# Minibinder variants against phosphopantetheine adenylyltransferase

The target was bacterial phosphopantetheine adenylyltransferase.

Target sequence: MNKKLAIYPGTFDPVTNGHIDIVERSLDIFDEIIIAVLVNKNKKPVFSTEERVSLLKKATAHLNGVKVGSYDGLLVDYLRNNKCNVVLRGLRAATDLEYEFQLATTNNMMDPGIETVFLMTSNNYTFLTSSVIREAYSCGGELPKCVPDVVHKALKEKFSK

Starting binder sequence: MKLEIIYPSKNKIIYRIKQKEGKNNRIITVIIESDDKEFLKSWEEFVIELLKKIGKVKIIYRN

Co-folded model of the target and the binder:
């Protein structure tokens, strides 16, 4: 049987347990997942690209079939370079679908061979985003149950001073 | 456009959204799995209403 590959793109600044949930669920469908960290040249991320990749590798070390990479530029070019036509996206709530549908349509316009697969996160992570995590920790809060332990420690260190 | 709704199990729904544009076909797949049947039902309503805003939808149910 040919191996099924999907690419899971995002900023992952930082990775959350919602992202890990999506990766875990995707391995029931795909043989291999590449988590692809977008180099965000037009934003000021909390974690560098190298830090985000490292945290993802540590957070997914227990999962077989997961690789972590990074890309700069168009997702469609990254897909072509990896000979992959499947984009994996997570959904937290129904309201996300309209935006995600428009993104998928844009990718299809650039390359009609691209298929987008959406997986719903569990109810435990419905409102969980990296932005919520960043905001909480920047204000002196903690959400240790919402992120991998290695990410919790990294966030505390980043915002301690 | 064409919406296929597939029920592989009682906790899982797959939506296949096919949109033809010229000679090209766009395929978007949404996979939702939940123990909450009312959650699944509300998602179905939302997906259908969203697609109707975009254009005419032909709905096909599969088991």
């Amino acid at each position: 049987m040919n191996k099924k590959l999907a690419i899971y793109p995002g900023t992952f600044d930082p990775v959350t347990n919602g992202h890990i949930d999506i990766v875990e669920r995707s391995l029931d469908i795909f043989d291999e997942i590449i988590i692809a960290v977008l180099v965000n040249k037009n934003k000021k991320p909390v974690f560098s690209t190298e830090e985000r990749v490292s945290l993802l590798k540590k957070a997914t070390a227990h999962l077989n079939g997961v690789k972590v990479g990074s890309y700069d530029g168009l997702l469609v070019d990254y897909l072509r370079n990896n000979k992959c036509n499947v984009v994996l996206r997570g959904l937290r709530a129904a309201t996300d679908l309209e935006y995600e549908f428009q993104l998928a349509t844009t990718n299809n316009m650039m390359d009609p061979g691209i298929e987008t697969v959406f997986l719903m996160t569990s109810n435990n992570y419905t409102f969980l985003t990296s932005s919520v995590i960043r905001e909480a920790y920047s204000c002196g809060g903690e959400l240790p149950k919402c992120v991998p332990d290695v990410v919790h420690k990294a966030l505390k260190e980043k915002f301690s001073k | 456009m064409k919406l296929e709704i597939i029920y592989p199990s009682k906790n899982k729904i797959i939506y296949r959204i096919k949109q033809k544009e010229g000679k090209n076909n766009r395929i978007i797949t949404v996979i939702i799995e939940s123990d909450d049947k009312e959650f699944l039902k509300s998602w179905e309503e939302f997906v259908i209403e969203l697609l109707k805003k975009i254009g005419k939808v032909k709905i096909i149910y599969r088991n």

All structures and outcomes here were computed predictions, and none was checked by experiment.

1. The first candidate was I31->F + L50->Y. Binder I31, in the third strand, touched target V117 and L119 and paired its backbone with F118 and M120; binder L50, in the helix, lay against target L97 and E98. The candidate was predicted to bind about as well as the start, which remained the parent sequence. The phenylalanine added target I29 while the tyrosine lost L97, so a gain may have offset a loss.

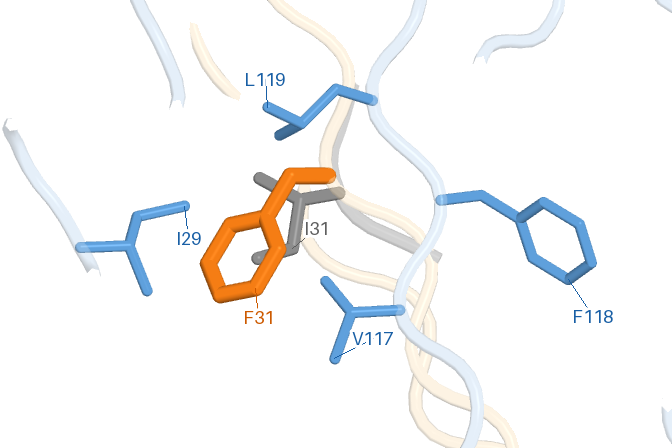
I31->F beside target I29, V117, F118 and L119, with the old side chain gray, the new one orange and target residues blue. Dashes in these pictures mark polar contacts in a single prediction; some don't hold up in repeat predictions, and the text doesn't count them.

2. Next came T29->F + W43->L. Binder T29 made backbone hydrogen bonds to target T116 and F118 and touched V117, while W43 reached from the binder helix to target L91, A93, A94, L97 and M120. The pair was unfavorable for predicted binding and was dropped. No reliable pose emerged, though leucine probably could not fill the broad hydrophobic site that tryptophan had occupied.

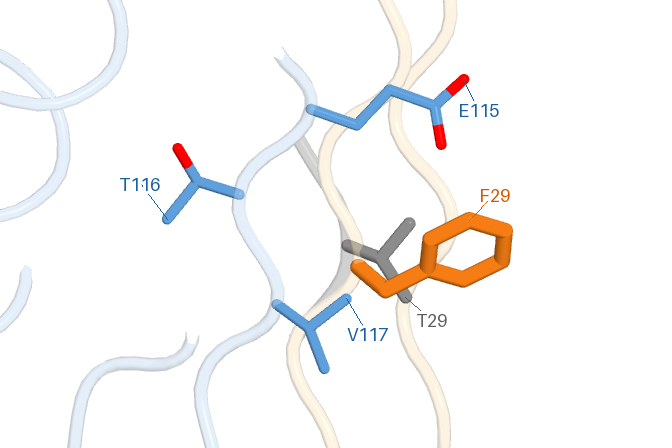
T29->F near target E115, T116 and V117.

3. I27->R + L51->R changed a binder strand residue lying against target E115 and a helix residue touching target F101. It made predicted binding weaker, and the parent sequence stood. The binder could not be placed with confidence, so the cost of a charge beside the F101 ring was only a plausible explanation.

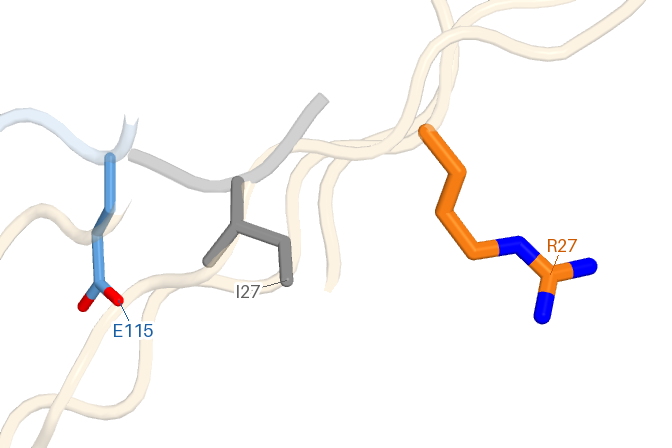
I27->R near target E115, with the variant laid onto the earlier design's pose.

4. In N24->D + I32->V, the original binder loop asparagine touched target P112 and the strand isoleucine touched target M120. The modelled interface became neither stronger nor weaker, and neither mutation was kept. Valine still reached M120, while aspartate only grazed P112. A new backbone hydrogen bond from binder N25 to target N108 may have balanced the lost contact between binder I17 and target F101.

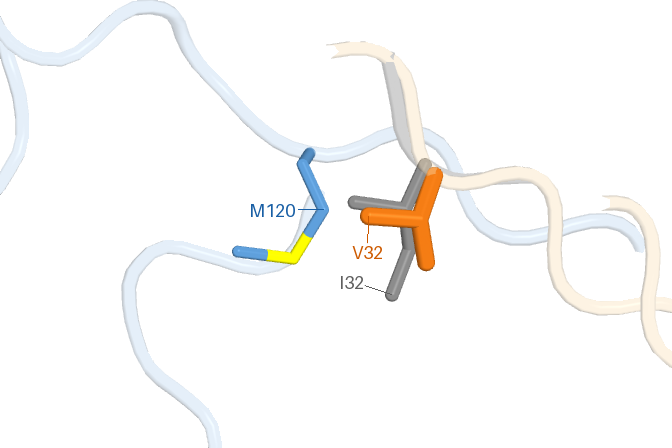
I32->V beside target M120.

5. F39->E + L50->F altered the binder helix, where F39 had rested on target M120 and L50 on target L97 and E98. This candidate was the stronger predicted binder and became the parent sequence. E39 retained M120, F50 added target F101 to the leucine's contacts, and binder I27 gained a backbone bond to target T116, although binder W43 lost L97. Aromatic packing against F101 was a likely contributor, but neither mutation was tested alone.

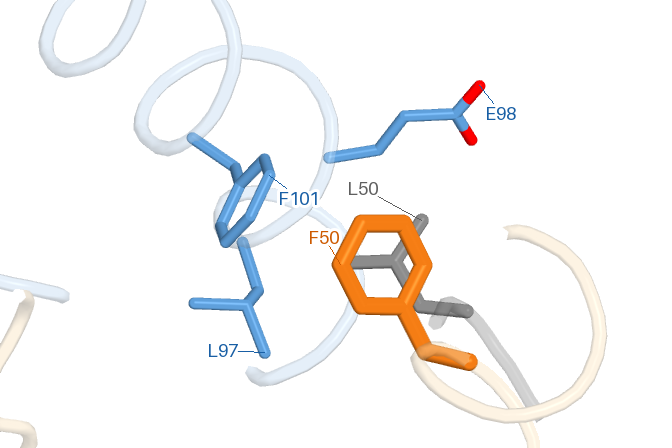
L50->F among target L97, E98 and F101.

6. E39->D + L51->F followed, with binder E39 lying on target M120 and binder L51 now only brushing target F101. The combination was unfavorable for computed binding and was set aside. F51 reached F101, but D39 made only glancing contact with target M120 and N123, and binder I17 and I31 lost target F101 and I29, respectively. The shorter acid, crowding by the new ring, or both may have been responsible.

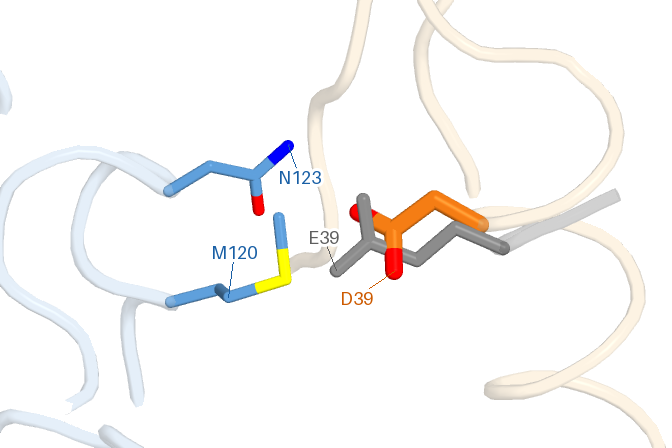
E39->D near target M120 and N123.

7. R26->P replaced a binder loop arginine that lay along target T105 and N108. This single mutation made predicted binding stronger and was carried forward. Proline sat against target E115, binder I27 shifted from E115 to target N108, and binder T29 gained a hydrogen bond to E115, while contacts with target P112 and I29 disappeared. Proline restricts the backbone, and probably set up a better entry into the third strand.

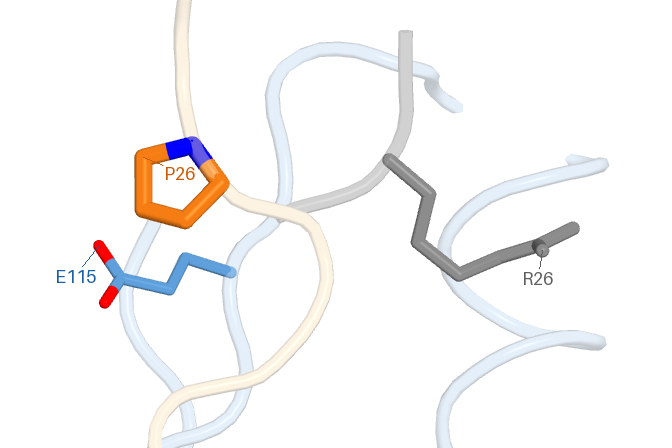
R26->P beside target E115, with the old binder laid onto the new pose.

8. Before N25->K + I32->H, binder N25 skimmed target P112 and G113, and binder I32 touched target M120. Under these mutations the modelled interface became stronger, and both joined the parent sequence. K25 hydrogen-bonded to the G113 backbone, perhaps through its longer reach, and H32 kept M120. Binder V30 also met M120 and binder E39 bonded to target N123, though P26 lost target E115, so the gain may have had several sources.

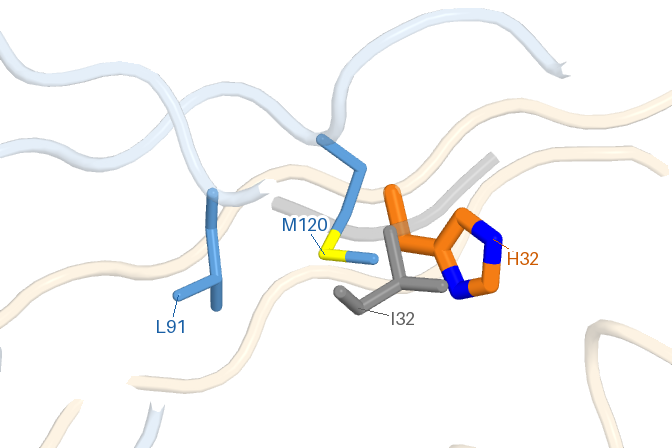
I32->H near target L91 and M120.

9. L51->I exchanged the binder leucine resting on target F101 for its isomer. The candidate was expected to bind about as strongly as the parent sequence, which was retained. Isoleucine touched the same ring, suggesting that branching mattered little for an aliphatic side chain of this size.

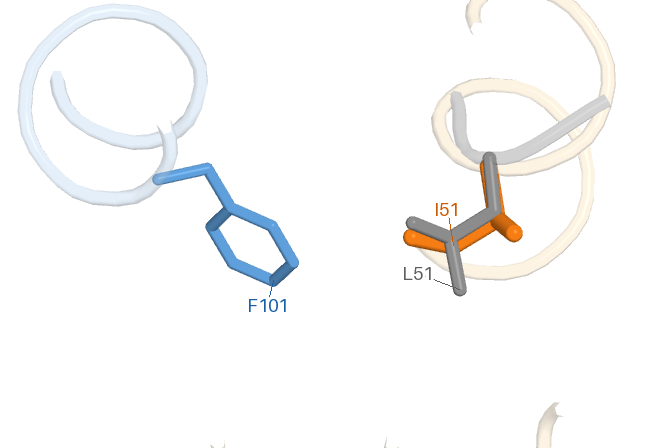
L51->I beside target F101.

10. V30->I + I54->K involved binder V30, which contacted target F118 and M120, and binder helix residue I54, which had no consistent target partner. The pair was favorable for predicted binding and entered the parent sequence. I30 kept the valine's contacts, while K54 formed a salt bridge with target E98 and lay against F101. Lysine's charged tip and long aliphatic stem seemed well suited to those neighbors, although the larger isoleucine may also have helped.

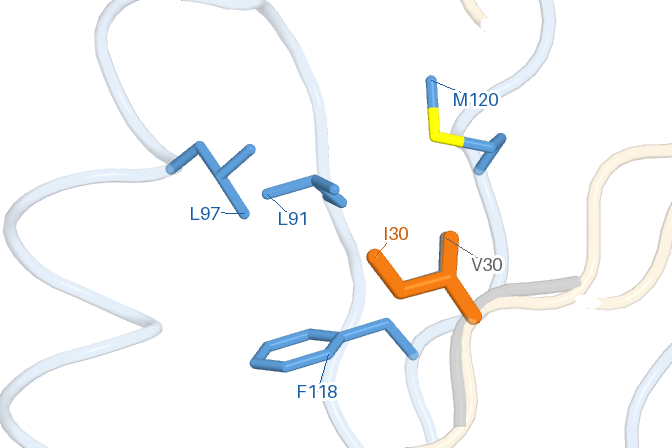
V30->I among target L91, L97, F118 and M120.

11. F50->M + L51->A changed binder F50, which covered target L97, E98 and F101, and its neighbor L51, also on F101. The mutations made computed binding weaker and were discarded. Methionine lost E98 and alanine had no lasting target contact. Although binder I17 regained F101, the helix probably covered this surface less completely.

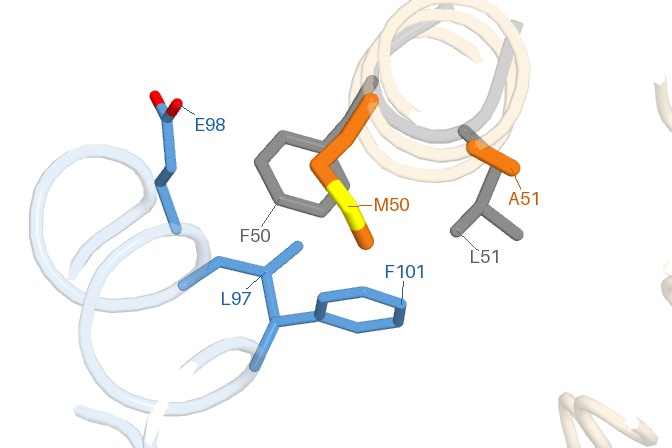
F50->M + L51->A opposite target L97, E98 and F101.

12. Ahead of K25->M + I27->H, binder K25 bonded to the target G113 backbone, and binder I27 touched target N108 and paired with T116. The predicted interface became weaker, leaving the parent sequence unchanged. Histidine kept those contacts and added a hydrogen bond to target T105, but methionine merely grazed target E115, and binder W43 lost target L91. Losing the lysine's hydrogen bond may have outweighed the new one.

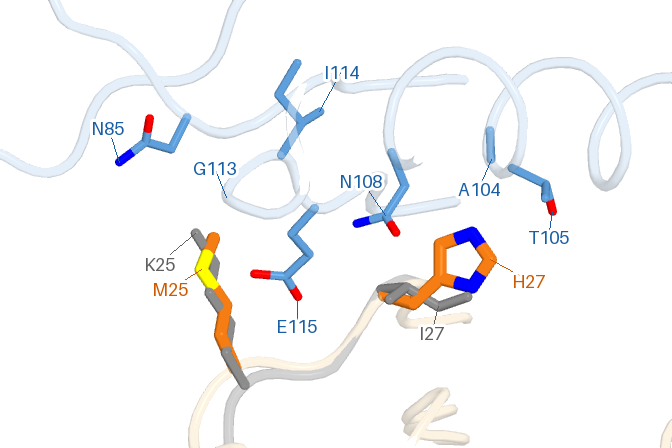
K25->M + I27->H with target N85, A104, T105, N108, G113, I114 and E115.

13. I17->Y + I31->M changed binder I17, in the second strand and just within reach of target F101, and binder I31, which lay on target L119. Predicted binding was about the same, so neither was adopted. Tyrosine settled against F101, and methionine added target I29 while preserving the backbone pairing. Extra contact at these positions apparently counted for little.

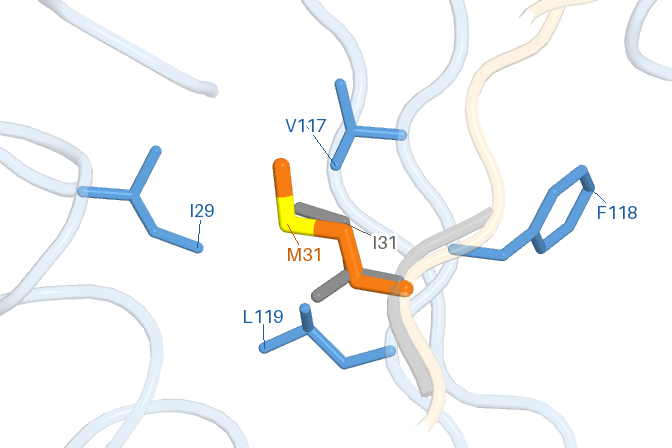
I31->M beside target I29, V117, F118 and L119.

14. T29->R + H32->V replaced the binder threonine hydrogen-bonded to target E115 and the histidine on target M120. The pair was unfavorable for modelled binding and was not kept. Arginine formed a salt bridge with E115, touched target V117 and preserved the strand pairing, while valine retained M120 and binder I30 gained target L97. These contacts did not explain the decline.

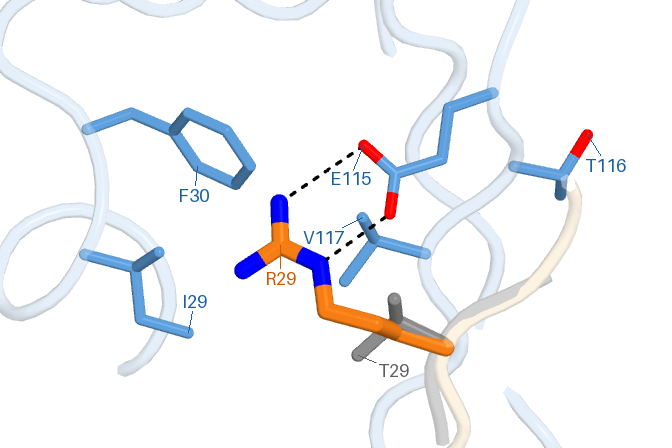
T29->R near target I29, F30, E115, T116 and V117.

15. I30->F + F50->W enlarged two binder residues, I30 on target F118 and M120, and F50 on target L97, E98 and F101. This made predicted binding much weaker, and the parent sequence stood. The new phenylalanine traded M120 for target L91 and L97, tryptophan added a hydrogen bond to E98, and binder L51 lost F101. Together, the larger side chains may have overfilled the interface.

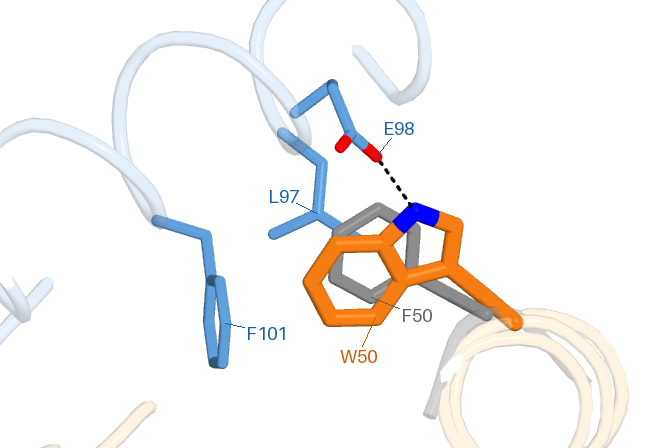
F50->W among target L97, E98 and F101.

16. For P26->R + K54->E, the parent sequence had binder P26 against target E115, and binder K54 paired with target E98 and touching F101. The computed interface became far weaker, and both mutations were rejected. Arginine lay along target F101, T105 and N108, bonding to T105, but the binder's hydrogen bonds to target G113 and E115 vanished. Glutamate lost the salt bridge. Loop rearrangement and repulsion from E98 probably both contributed.

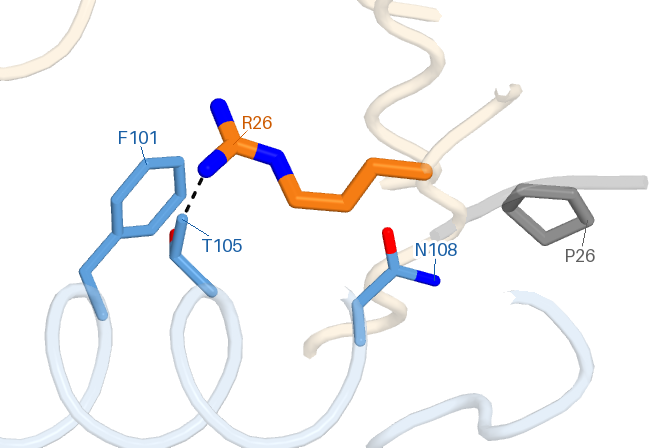
P26->R near target F101, T105 and N108, with the old binder laid onto the new pose.

17. T29->L + E39->Q changed binder T29, bonded to target E115, and binder E39, by then only brushing target N123. This candidate was the weaker predicted binder and was dropped. Glutamine hydrogen-bonded to N123, but leucine exchanged the E115 bond for contact with target V117, and binder W43 lost target L91. Removing the threonine hydroxyl was a plausible cost.

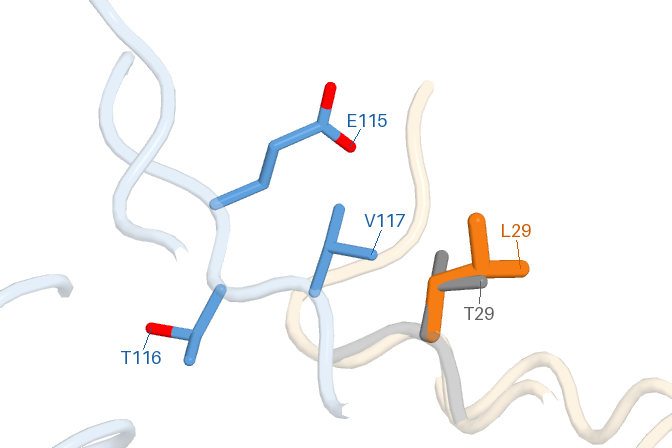
T29->L beside target E115, T116 and V117.

18. I27->R + T29->Y replaced the binder strand side chains that touched target N108 and bonded to target E115. The pair was strongly unfavorable for predicted binding and was not adopted. Backbone pairing survived and tyrosine touched target V117, but both original side-chain contacts were lost. Binder K25, W43 and K54 also lost target G113, L91 and F101, respectively, suggesting a disturbance that spread across the interface.

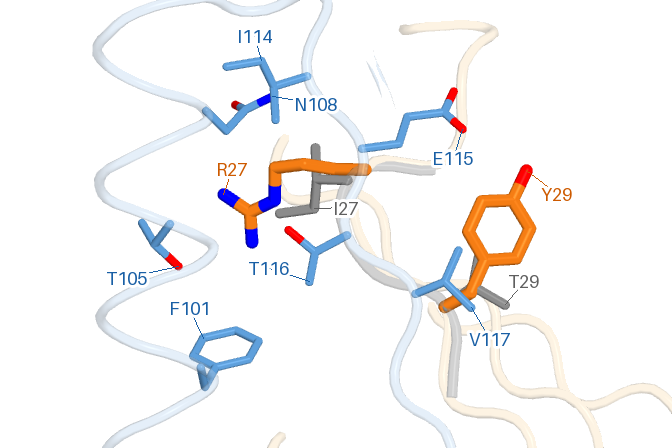
I27->R + T29->Y with target F101, T105, N108, I114, E115, T116 and V117.

The best design was candidate 10, predicted to bind far better than the start. It carried N25->K + R26->P + V30->I + I32->H + F39->E + L50->F + I54->K.

Final binder sequence: MKLEIIYPSKNKIIYRIKQKEGKNKPIITIIHESDDKEELKSWEEFVIEFLKKKGKVKIIYRN

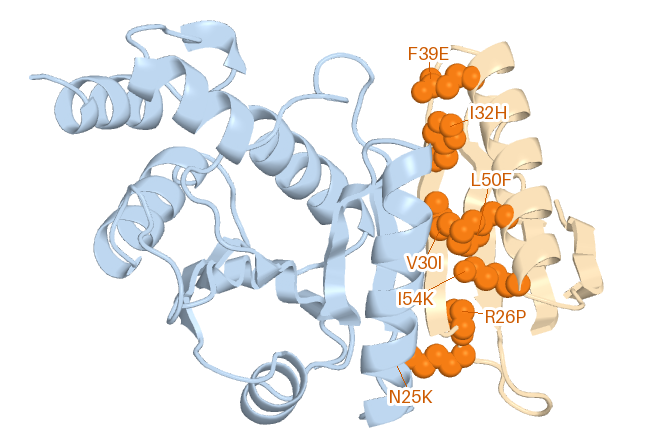
The final complex, with the target pale blue, the binder pale orange and side chains that differ from the start as orange spheres.

The predictions favored a binder strand whose positions 27, 29 and 31 paired with the backbone of target T116, F118 and M120. Its side chains were modest in size: isoleucine at 27 against target N108, isoleucines at 28 and 30 around target F118, and threonine at 29 bonded to target E115. In the preceding loop they favored proline at 26, the only gain isolated by a single mutation, and a lysine at 25 able to reach target G113. On the binder helix they favored tryptophan at 43 and phenylalanines at 46 and 50 over the target surface from L91 to F101, leucine or isoleucine at 51, and lysine at 54 opposite target E98. Binder positions 17 and 31 tolerated other bulky side chains, while the separate roles of H32 and E39 remained unresolved.

The predictions disfavored candidates with larger residues at binder position 29, arginine at 27, a smaller residue at 43, an acid at 54, or added bulk at 30 and 50 together, though each warning came from paired mutations. Preserving the existing fit and polar contacts generally served predicted binding better than adding bulk.